User: What is the target here, and where does the binder sit?

Target sequence: MEENKAENDAREENKAENSAVGTRLGDLLVQKGIENVETAPYEARIKYLEQENKNLEQKNKDISEKLASLKAVMEQKNDVLSEELAHQKSLIQKMEQEKIGAADSLFKRAVQELKEENYIDAMGMLQAHMIYEPENTKAMINLAVAYAELDYHDRAKKMLHNVLEHDPDNETAKKNLAILNEDQV

Starting binder sequence: DLSPEERKELRKALFIQRMQLRRQLRAEGKSKEDIDARVDAATSPDAQEILSENDPDDDVFELPPPP

The two are predicted to dock like this:
């Protein structure tokens, strides 16, 4: 309240002498206790603009403080999200390595089961391996061998045809398919 | 003195012979235990040594020819 008063007083001397045009209005303003009627419109306007500038400066200060606070919150949220993302990437990488290791282990175990002539176990391991690596032509050939030894000849031929779709020059697949085609008497 | 390639071809041939005998015994109605025992008995100690060799390149299998 009183600071507005002090700022008003600080303002305006020069315009007081300036207006013959305002004589009737000046009489009315003097009657209401307003001094210096020639400069009164300018003094009031300047006081208003100074107050408005002060209000705007406070508003700008308030906005800057809110912006800084919001920036701090956003930075903290970004740090949390970055840590969560790094953790999720680490978990995905671990899961991918476990899948790769499991697929390789299944294939190698299936090869060992075929060497031991355990065709049912080999079939199961090769079917599981192909969930992870559906285009592994070595696994397809070995699955076809297991199928053939278990009397699933149509499945064996189909698997060998799939090998030749991926690798038309595969000599083992051609040989095994020719043998299966001769065995159908 | 067999070369590594010759030993690989012999391993393949031995696997094929074992598969053929196994198929024959299944057609005769033999039990799995009986088939395993007879196939092993028909495989000489020298052949077993060749079959037991671990070669990481032996990871693709061939079918026996029809009887």
């Amino acid at each position: 309240m009183e600071e507005n008063k002090a700022e008003n007083d600080a303002r305006e001397e020069n315009k007081a002498e300036n207006s013959a045009v305002g004589t009737r209005l000046g009489d009315l303003l003097v009657q209401k206790g307003i001094e210096n009627v020639e400069t009164a419109p300018y003094e009031a306007r300047i006081k208003y603009l100074e107050q408005e500038n002060k209000n705007l400066e406070q508003k700008n200060k308030d906005i800057s403080e809110k912006l800084a606070s919001l920036k701090a919150v956003m930075e903290q949220k970004n740090d949390v999200l970055s840590e969560e993302l790094a953790h999720q990437k680490s978990l995905i990488q671990k899961m991918e390595q476990e899948k790769i290791g499991a697929a390789d282990s299944l294939f190698k175990r299936a090869v060992q089961e075929l060497k031991e002539e355990n065709y049912i176990d080999a079939m199961g391991m090769l079917q599981a391996h192909m969930i992870y690596e559906p285009e592994n032509t070595k696994a397809m050939i070995n699955l076809a061998v297991a199928y053939a030894e278990l009397d699933y000849h149509d499945r064996a031929k189909k698997m060998l045809h799939n090998v030749l779709e991926h690798d038309p020059d595969n000599e083992t697949a051609k040989k095994n398919l020719a043998i299966l085609n001769e065995d159908q008497v | 003195d067999l070369s590594p390639e010759e030993r690989k071809e012999l391993r393949k041939a031995l696997f094929i012979q074992r598969m053929q005998l196994r198929r024959q015994l299944r057609a005769e109605g033999k039990s799995k235990e009986d088939i395993d025992a007879r196939v092993d008995a028909a495989t000489s100690p020298d052949a077993q040594e060749i079959l037991s060799e671990n070669d990481p390149d032996d990871d693709v299998f061939e079918l026996p020819p029809p009887p």

Expert: The target is a tetratricopeptide repeat-containing protein from Desulfobacterales; such repeats are helix pairs that often serve as docking surfaces for other proteins. The binder is a 67-residue minibinder. Its site on the target is mostly helical and mixes greasy residues (Val111, Leu114, Ile141, Val145, Ile179, Leu180) with charged ones: Lys115, Lys138 and Lys175 are positive, Glu117, Glu149 and Asp183 negative. The binder's helix 1 offers a row of arginines to the acids, while its C-terminal loop, residues 59 to 66, covers the greasy part. Everything said here about structure and binding is computed, not measured at the bench, so real binding remains unknown.

User: Can I order M19S/P64A without worrying about losing binding?

Expert: No, binding is predicted to drop. In the baseline, the binder's Met19, on helix 1, rests against the target's Tyr119 and Glu149. Ser19 hydrogen-bonds to Glu149 but no longer reaches Tyr119. Pro64, in the loop, makes only marginal contact, and so does Ala64. Serine is probably too small to replace methionine's packing, though the paired edits can't be separated. The baseline stays as it is.

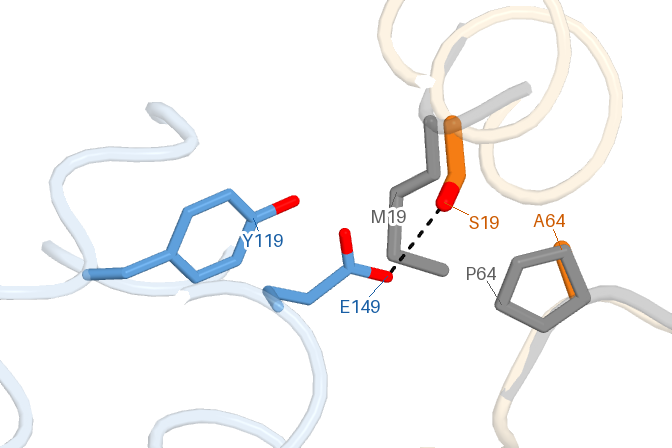
M19S/P64A in close-up, with the old side chains gray, the new ones orange, and the target's Tyr119 and Glu149 blue. Throughout, dashed lines are the polar contacts of just the one model drawn; the text goes by what most predictions agree on, which may be fewer bonds.

User: In what direction, if any, would R26A move binding to the target?

Expert: Downward, by prediction. Arg26 sits on the binder's helix 1 and forms a salt bridge with the target's Glu149. Ala26 has no steady contact with the target, and Arg23's salt bridge with Asp183 disappears too. The likely reason is charge: alanine can't answer an acidic residue. Arg26 stays in the baseline.

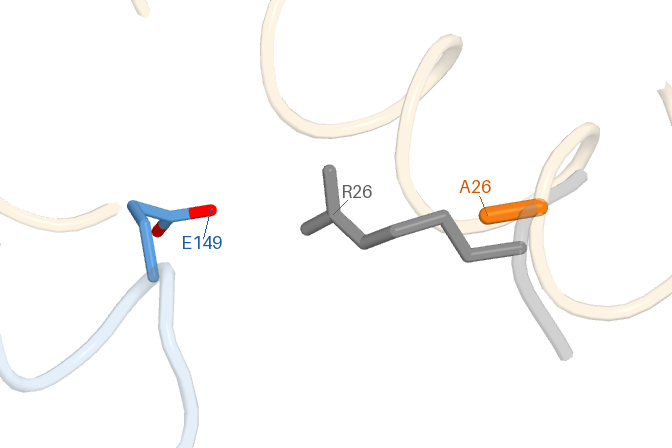
R26A in close-up, with the target's Glu149.

User: Would I16L/V60L tighten or loosen the grip on the target?

Expert: Tighten it, the predictions say. Residue 16, on helix 1, has no steady target contact before or after. Residue 60, in the C-terminal loop, packs on the target's Lys138, Ile141 and Thr172 as valine and still does as leucine. Leucine's extra bulk may fill that patch better, but the contact list doesn't prove it, and the two substitutions are not tested apart. Both carry forward, so the baseline now has Leu16 and Leu60.

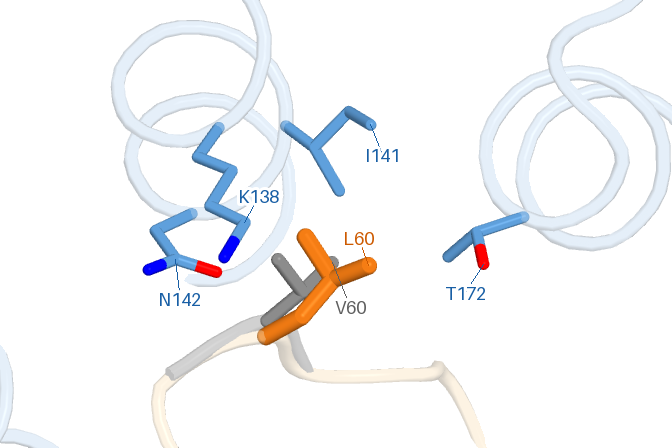
V60L in close-up, with the target's Lys138, Ile141, Asn142 and Thr172.

User: Hypothetically, would L60E make this binder worse at binding the target or better?

Expert: Worse, according to the model. Glu60 keeps its packing on Ile141 and Thr172 but loses Lys138, even though the charges are opposite. A plausible reading is that a charged side chain suits the greasy surface at Ile141 poorly. Leu60 remains.

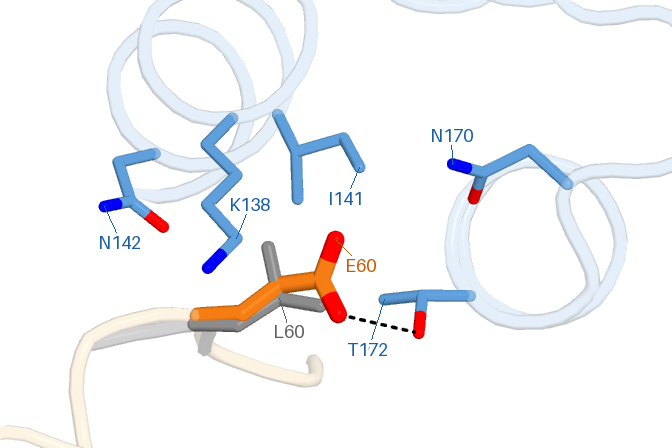
L60E in close-up, with the target's Lys138, Ile141, Asn142, Asn170 and Thr172.

User: Should T43V be considered a gain-of-binding variant?

Expert: No, it is predicted to lose binding. Residue 43 lies in a binder loop away from the interface, and neither threonine nor valine touches the target steadily. The contacts therefore offer no explanation. Thr43 stays.

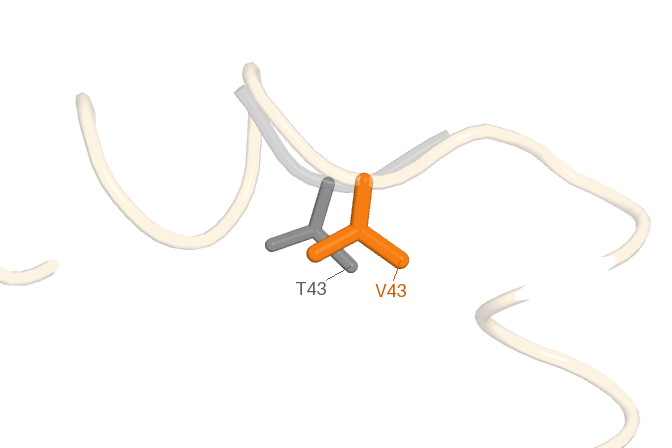
T43V in close-up, with no target residue near enough to be drawn.

User: Can I order F15R without worrying about losing binding?

Expert: Yes, binding is expected to improve. That is surprising from the contacts: Phe15, on helix 1, packs on the target's Lys115 and Glu117, whereas Arg15 only grazes Lys115, a residue of like charge. Elsewhere, the binder's Arg18 now packs on Glu117 and Pro66 on Ile179. Those shifts may help, but they don't settle why the mutant does better. Arg15 joins the baseline.

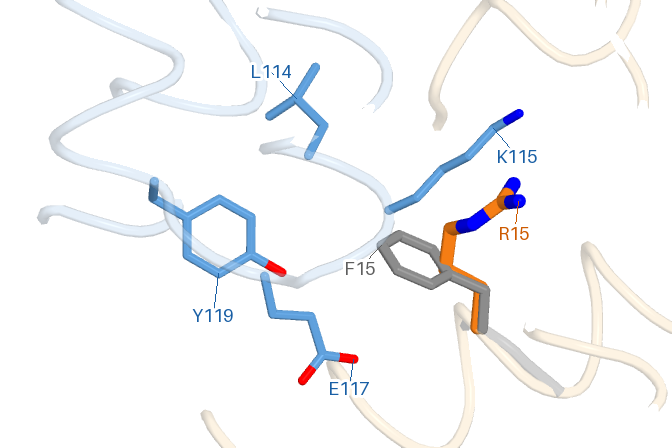
F15R in close-up, with the target's Leu114, Lys115, Glu117 and Tyr119.

User: In what direction, if any, would A41G/T43M move binding?

Expert: Downward, in the predictions. Neither Ala41, on helix 2, nor Thr43 has a steady target contact, and their replacements make none. Away from the edits, Arg18's side chain gains a hydrogen bond to the backbone of the target's Lys115, while Asp55's backbone loses one to the same residue. None of this clearly accounts for the drop, and the pair can't be split. The baseline is unchanged.

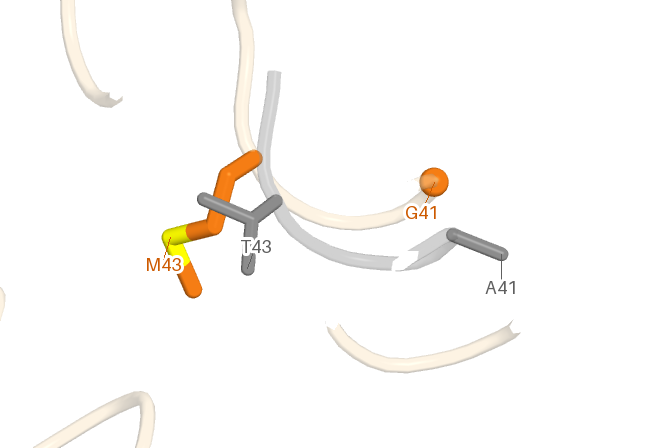
A41G/T43M in close-up, with no target residue near enough to be drawn.

User: Would L60M/F61R tighten or loosen the grip on the target?

Expert: Loosen it, and by a large predicted margin. Met60 keeps Lys138 and Ile141 but gives up Thr172. Next to it in the loop, Phe61 packs on the target's Val111, Leu114, Lys115 and Val145; Arg61 keeps only Val145, although its backbone hydrogen bonds to Asn142 and Asn176 survive. Placing a charge in a largely greasy pocket is a likely part of the cost, but the two edits come together. Leu60 and Phe61 stay.

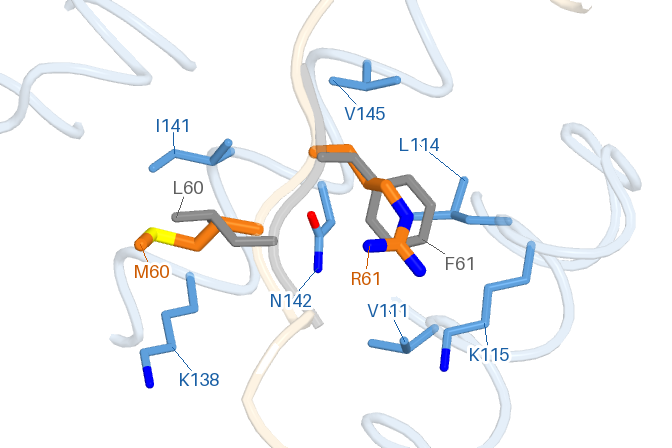
L60M/F61R in close-up, with the target's Val111, Leu114, Lys115, Lys138, Ile141, Asn142 and Val145.

User: Hypothetically, would M19F/L63A make this binder worse or better?

Expert: Much worse, by prediction. Phe19 still packs on Glu149, yet Arg23 and Arg26 both lose their salt bridges with that residue. In the loop, Leu63 packs on the target's Val145, Ala148, Asn176, Ile179 and Leu180; Ala63 keeps its backbone hydrogen bond to Asn176 but packs only on Asn176 and Leu180. The smaller side chain probably leaves greasy surface uncovered, though the share owed to each edit is unknown. Neither is kept.

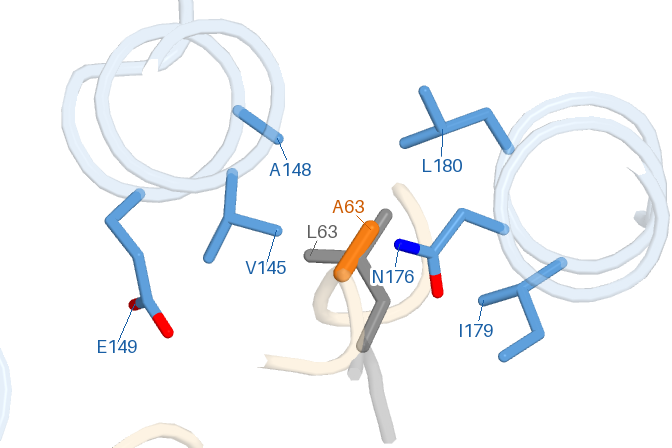
L63A in close-up, with the target's Val145, Ala148, Glu149, Asn176, Ile179 and Leu180.

User: Should L60Y be considered a gain-of-binding variant?

Expert: No, it is predicted to lose binding. Tyr60 still packs on Lys138 and Thr172 but no longer on Ile141, and Phe61's backbone hydrogen bond to Asn176 goes as well. A bulky ring with a polar hydroxyl seems to match this patch less well than leucine. Leu60 holds its place.

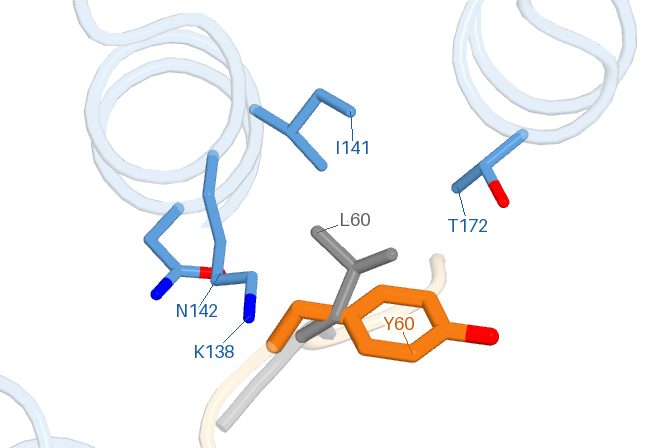
L60Y in close-up, with the target's Lys138, Ile141, Asn142 and Thr172.

User: Can I order M19R without worrying about losing binding?

Expert: No, a large loss is predicted. Arg19 packs on Glu149, as Met19 does, but no salt bridge forms there, and Arg23 loses its own with that same residue. One inference is that a further positive charge disturbs the arginines already serving Glu149. Met19 stays.

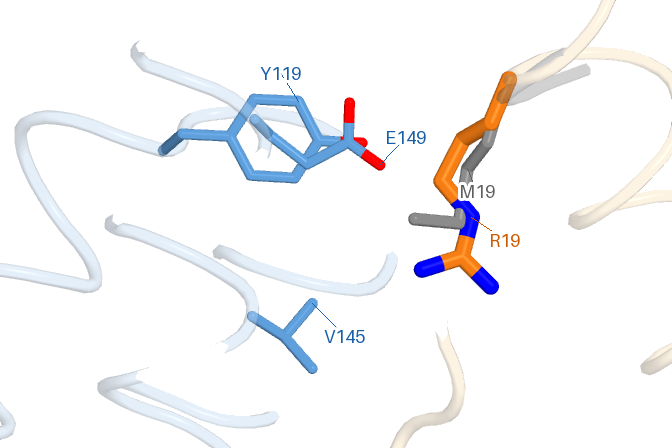
M19R in close-up, with the target's Tyr119, Val145 and Glu149.

User: In what direction, if any, would A41G/N54D move binding?

Expert: No clear direction; the predicted binding stays about level. Residue 41, on helix 2, and residue 54, in a loop, lack steady target contacts in either form, which fits a neutral result. Asp55's backbone hydrogen bond to Lys115 is lost, so that bond's absence need not be costly. With nothing gained, the baseline is kept.

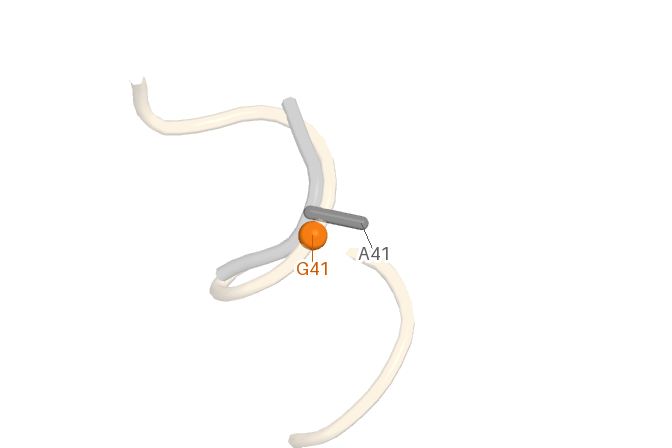
A41G in close-up, with no target residue near enough to be drawn.

User: Would R18L/L60K tighten or loosen the grip?

Expert: Loosen it, with a large predicted drop. Arg18, on helix 1, packs on the target's Glu117 and forms a salt bridge with it, which leucine cannot do. For this mutant the model settles on no reliable placement of either new side chain, so contacts can't be compared. Lys60 would also bring a positive charge towards Lys138. Both effects are plausible, neither is isolated, and the baseline stands.

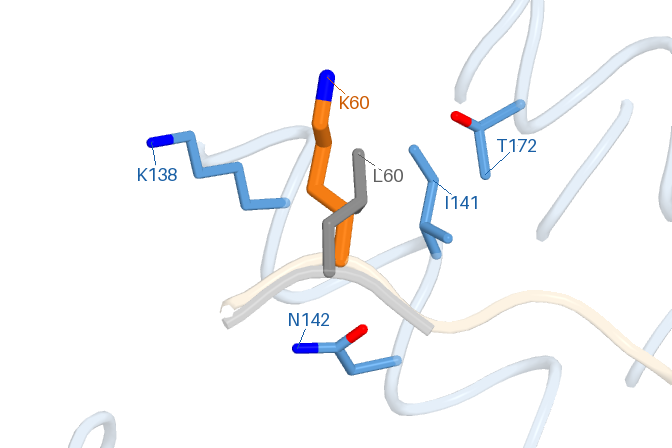
L60K in close-up, with the target's Lys138, Ile141, Asn142 and Thr172.

User: Hypothetically, would F61L make this binder worse or better?

Expert: Worse, the predictions suggest. Leu61 still packs on Leu114 and Val145 but loses Val111 and Lys115, along with the backbone hydrogen bond to Asn176. Leucine is greasy too, so the likely shortfall is size: it covers less of the pocket than phenylalanine's ring. Phe61 stays.

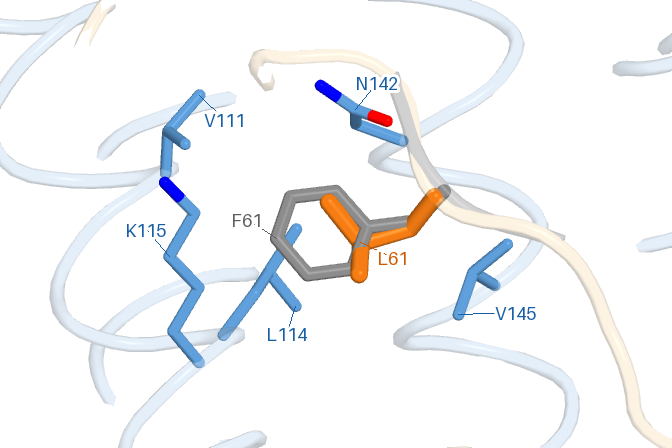
F61L in close-up, with the target's Val111, Leu114, Lys115, Asn142 and Val145.

User: Should L60F/E62L be considered a gain-of-binding variant?

Expert: No, it is predicted to lose a great deal of binding. Phe60 drops Ile141 while keeping Lys138 and Thr172. Glu62, in the same loop, has a salt bridge with the target's Lys175; Leu62 packs on Thr172 instead. Losing the charge that pairs with Lys175 probably hurts, but the double edit hides how much. The baseline keeps Leu60 and Glu62.

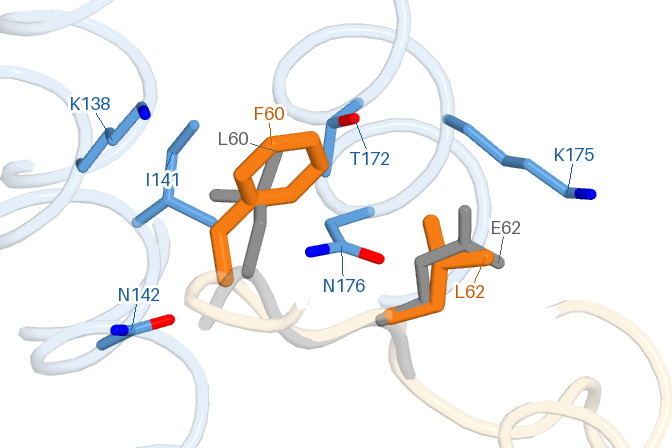
L60F/E62L in close-up, with the target's Lys138, Ile141, Asn142, Thr172, Lys175 and Asn176.

User: Can I order R15Q/L60Q without worrying about losing binding?

Expert: No, binding likely falls sharply. Gln15 gains a hydrogen bond to Glu117, and Gln60 gains one to Thr172 while losing Lys138. Against that, the backbones of Asp55 and Asp58 lose their hydrogen bonds to Lys115, and Pro66 leaves Ile179. A polar side chain at 60 is probably a poor match for Ile141, though the edits aren't separated. Arg15 and Leu60 remain.

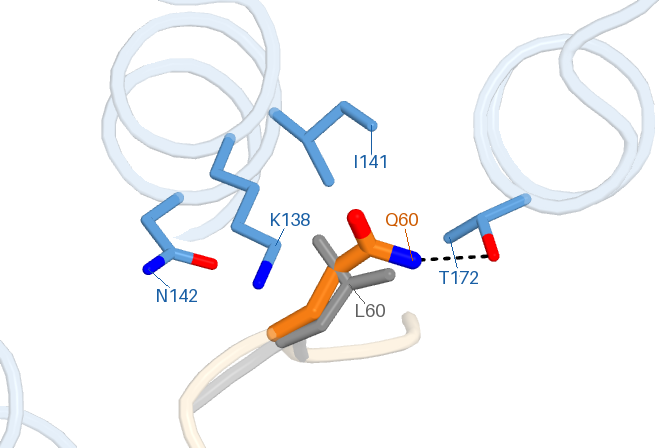
L60Q in close-up, with the target's Lys138, Ile141, Asn142 and Thr172.

User: So which design comes out on top?

Expert: The baseline carrying F15R, I16L and V60L, which is predicted to bind far better than the starting design.

Best design: DLSPEERKELRKALRLQRMQLRRQLRAEGKSKEDIDARVDAATSPDAQEILSENDPDDDLFELPPPP

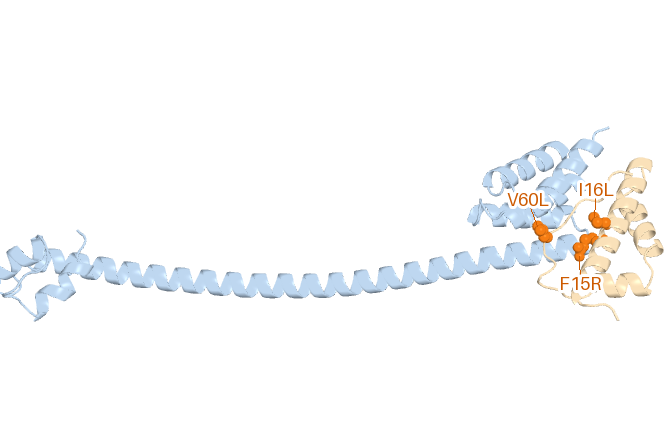
The whole complex, target pale blue and binder pale orange, with the side chains that differ from the start as orange spheres.

User: What does this target want from a binder?

Expert: The predictions favor a greasy loop flanked by well-placed charges. At 60, leucine is the best choice seen: glutamate and tyrosine each do worse alone, and methionine, lysine, phenylalanine and glutamine all appear in losing pairs. Position 61 wants a large aromatic, since leucine falls short and arginine fares badly alongside L60M. Leucine at 63 covers a broad greasy patch, and trimming it looks risky, though that evidence comes from a pair.

On helix 1, Arg26 matters for Glu149. Arg18 pairs with Glu117, as Arg22 does, and Arg23 with Glu149 and Asp183; these look worth keeping, but Arg18 is tested only in a pair, and Arg22 and Arg23 not at all. Met19 is best left alone: arginine there is costly, and serine and phenylalanine lose in pairs. In the loop, Glu62 answers Lys175 and Asp59 answers Lys138, the first tested only in a pair and the second untested.

Avoid charge on the greasy patch, and don't assume more arginine is always better: it helps at 15, for unclear reasons, and hurts at 19. Leave Thr43 alone too, since valine there is predicted to cost binding without touching the target.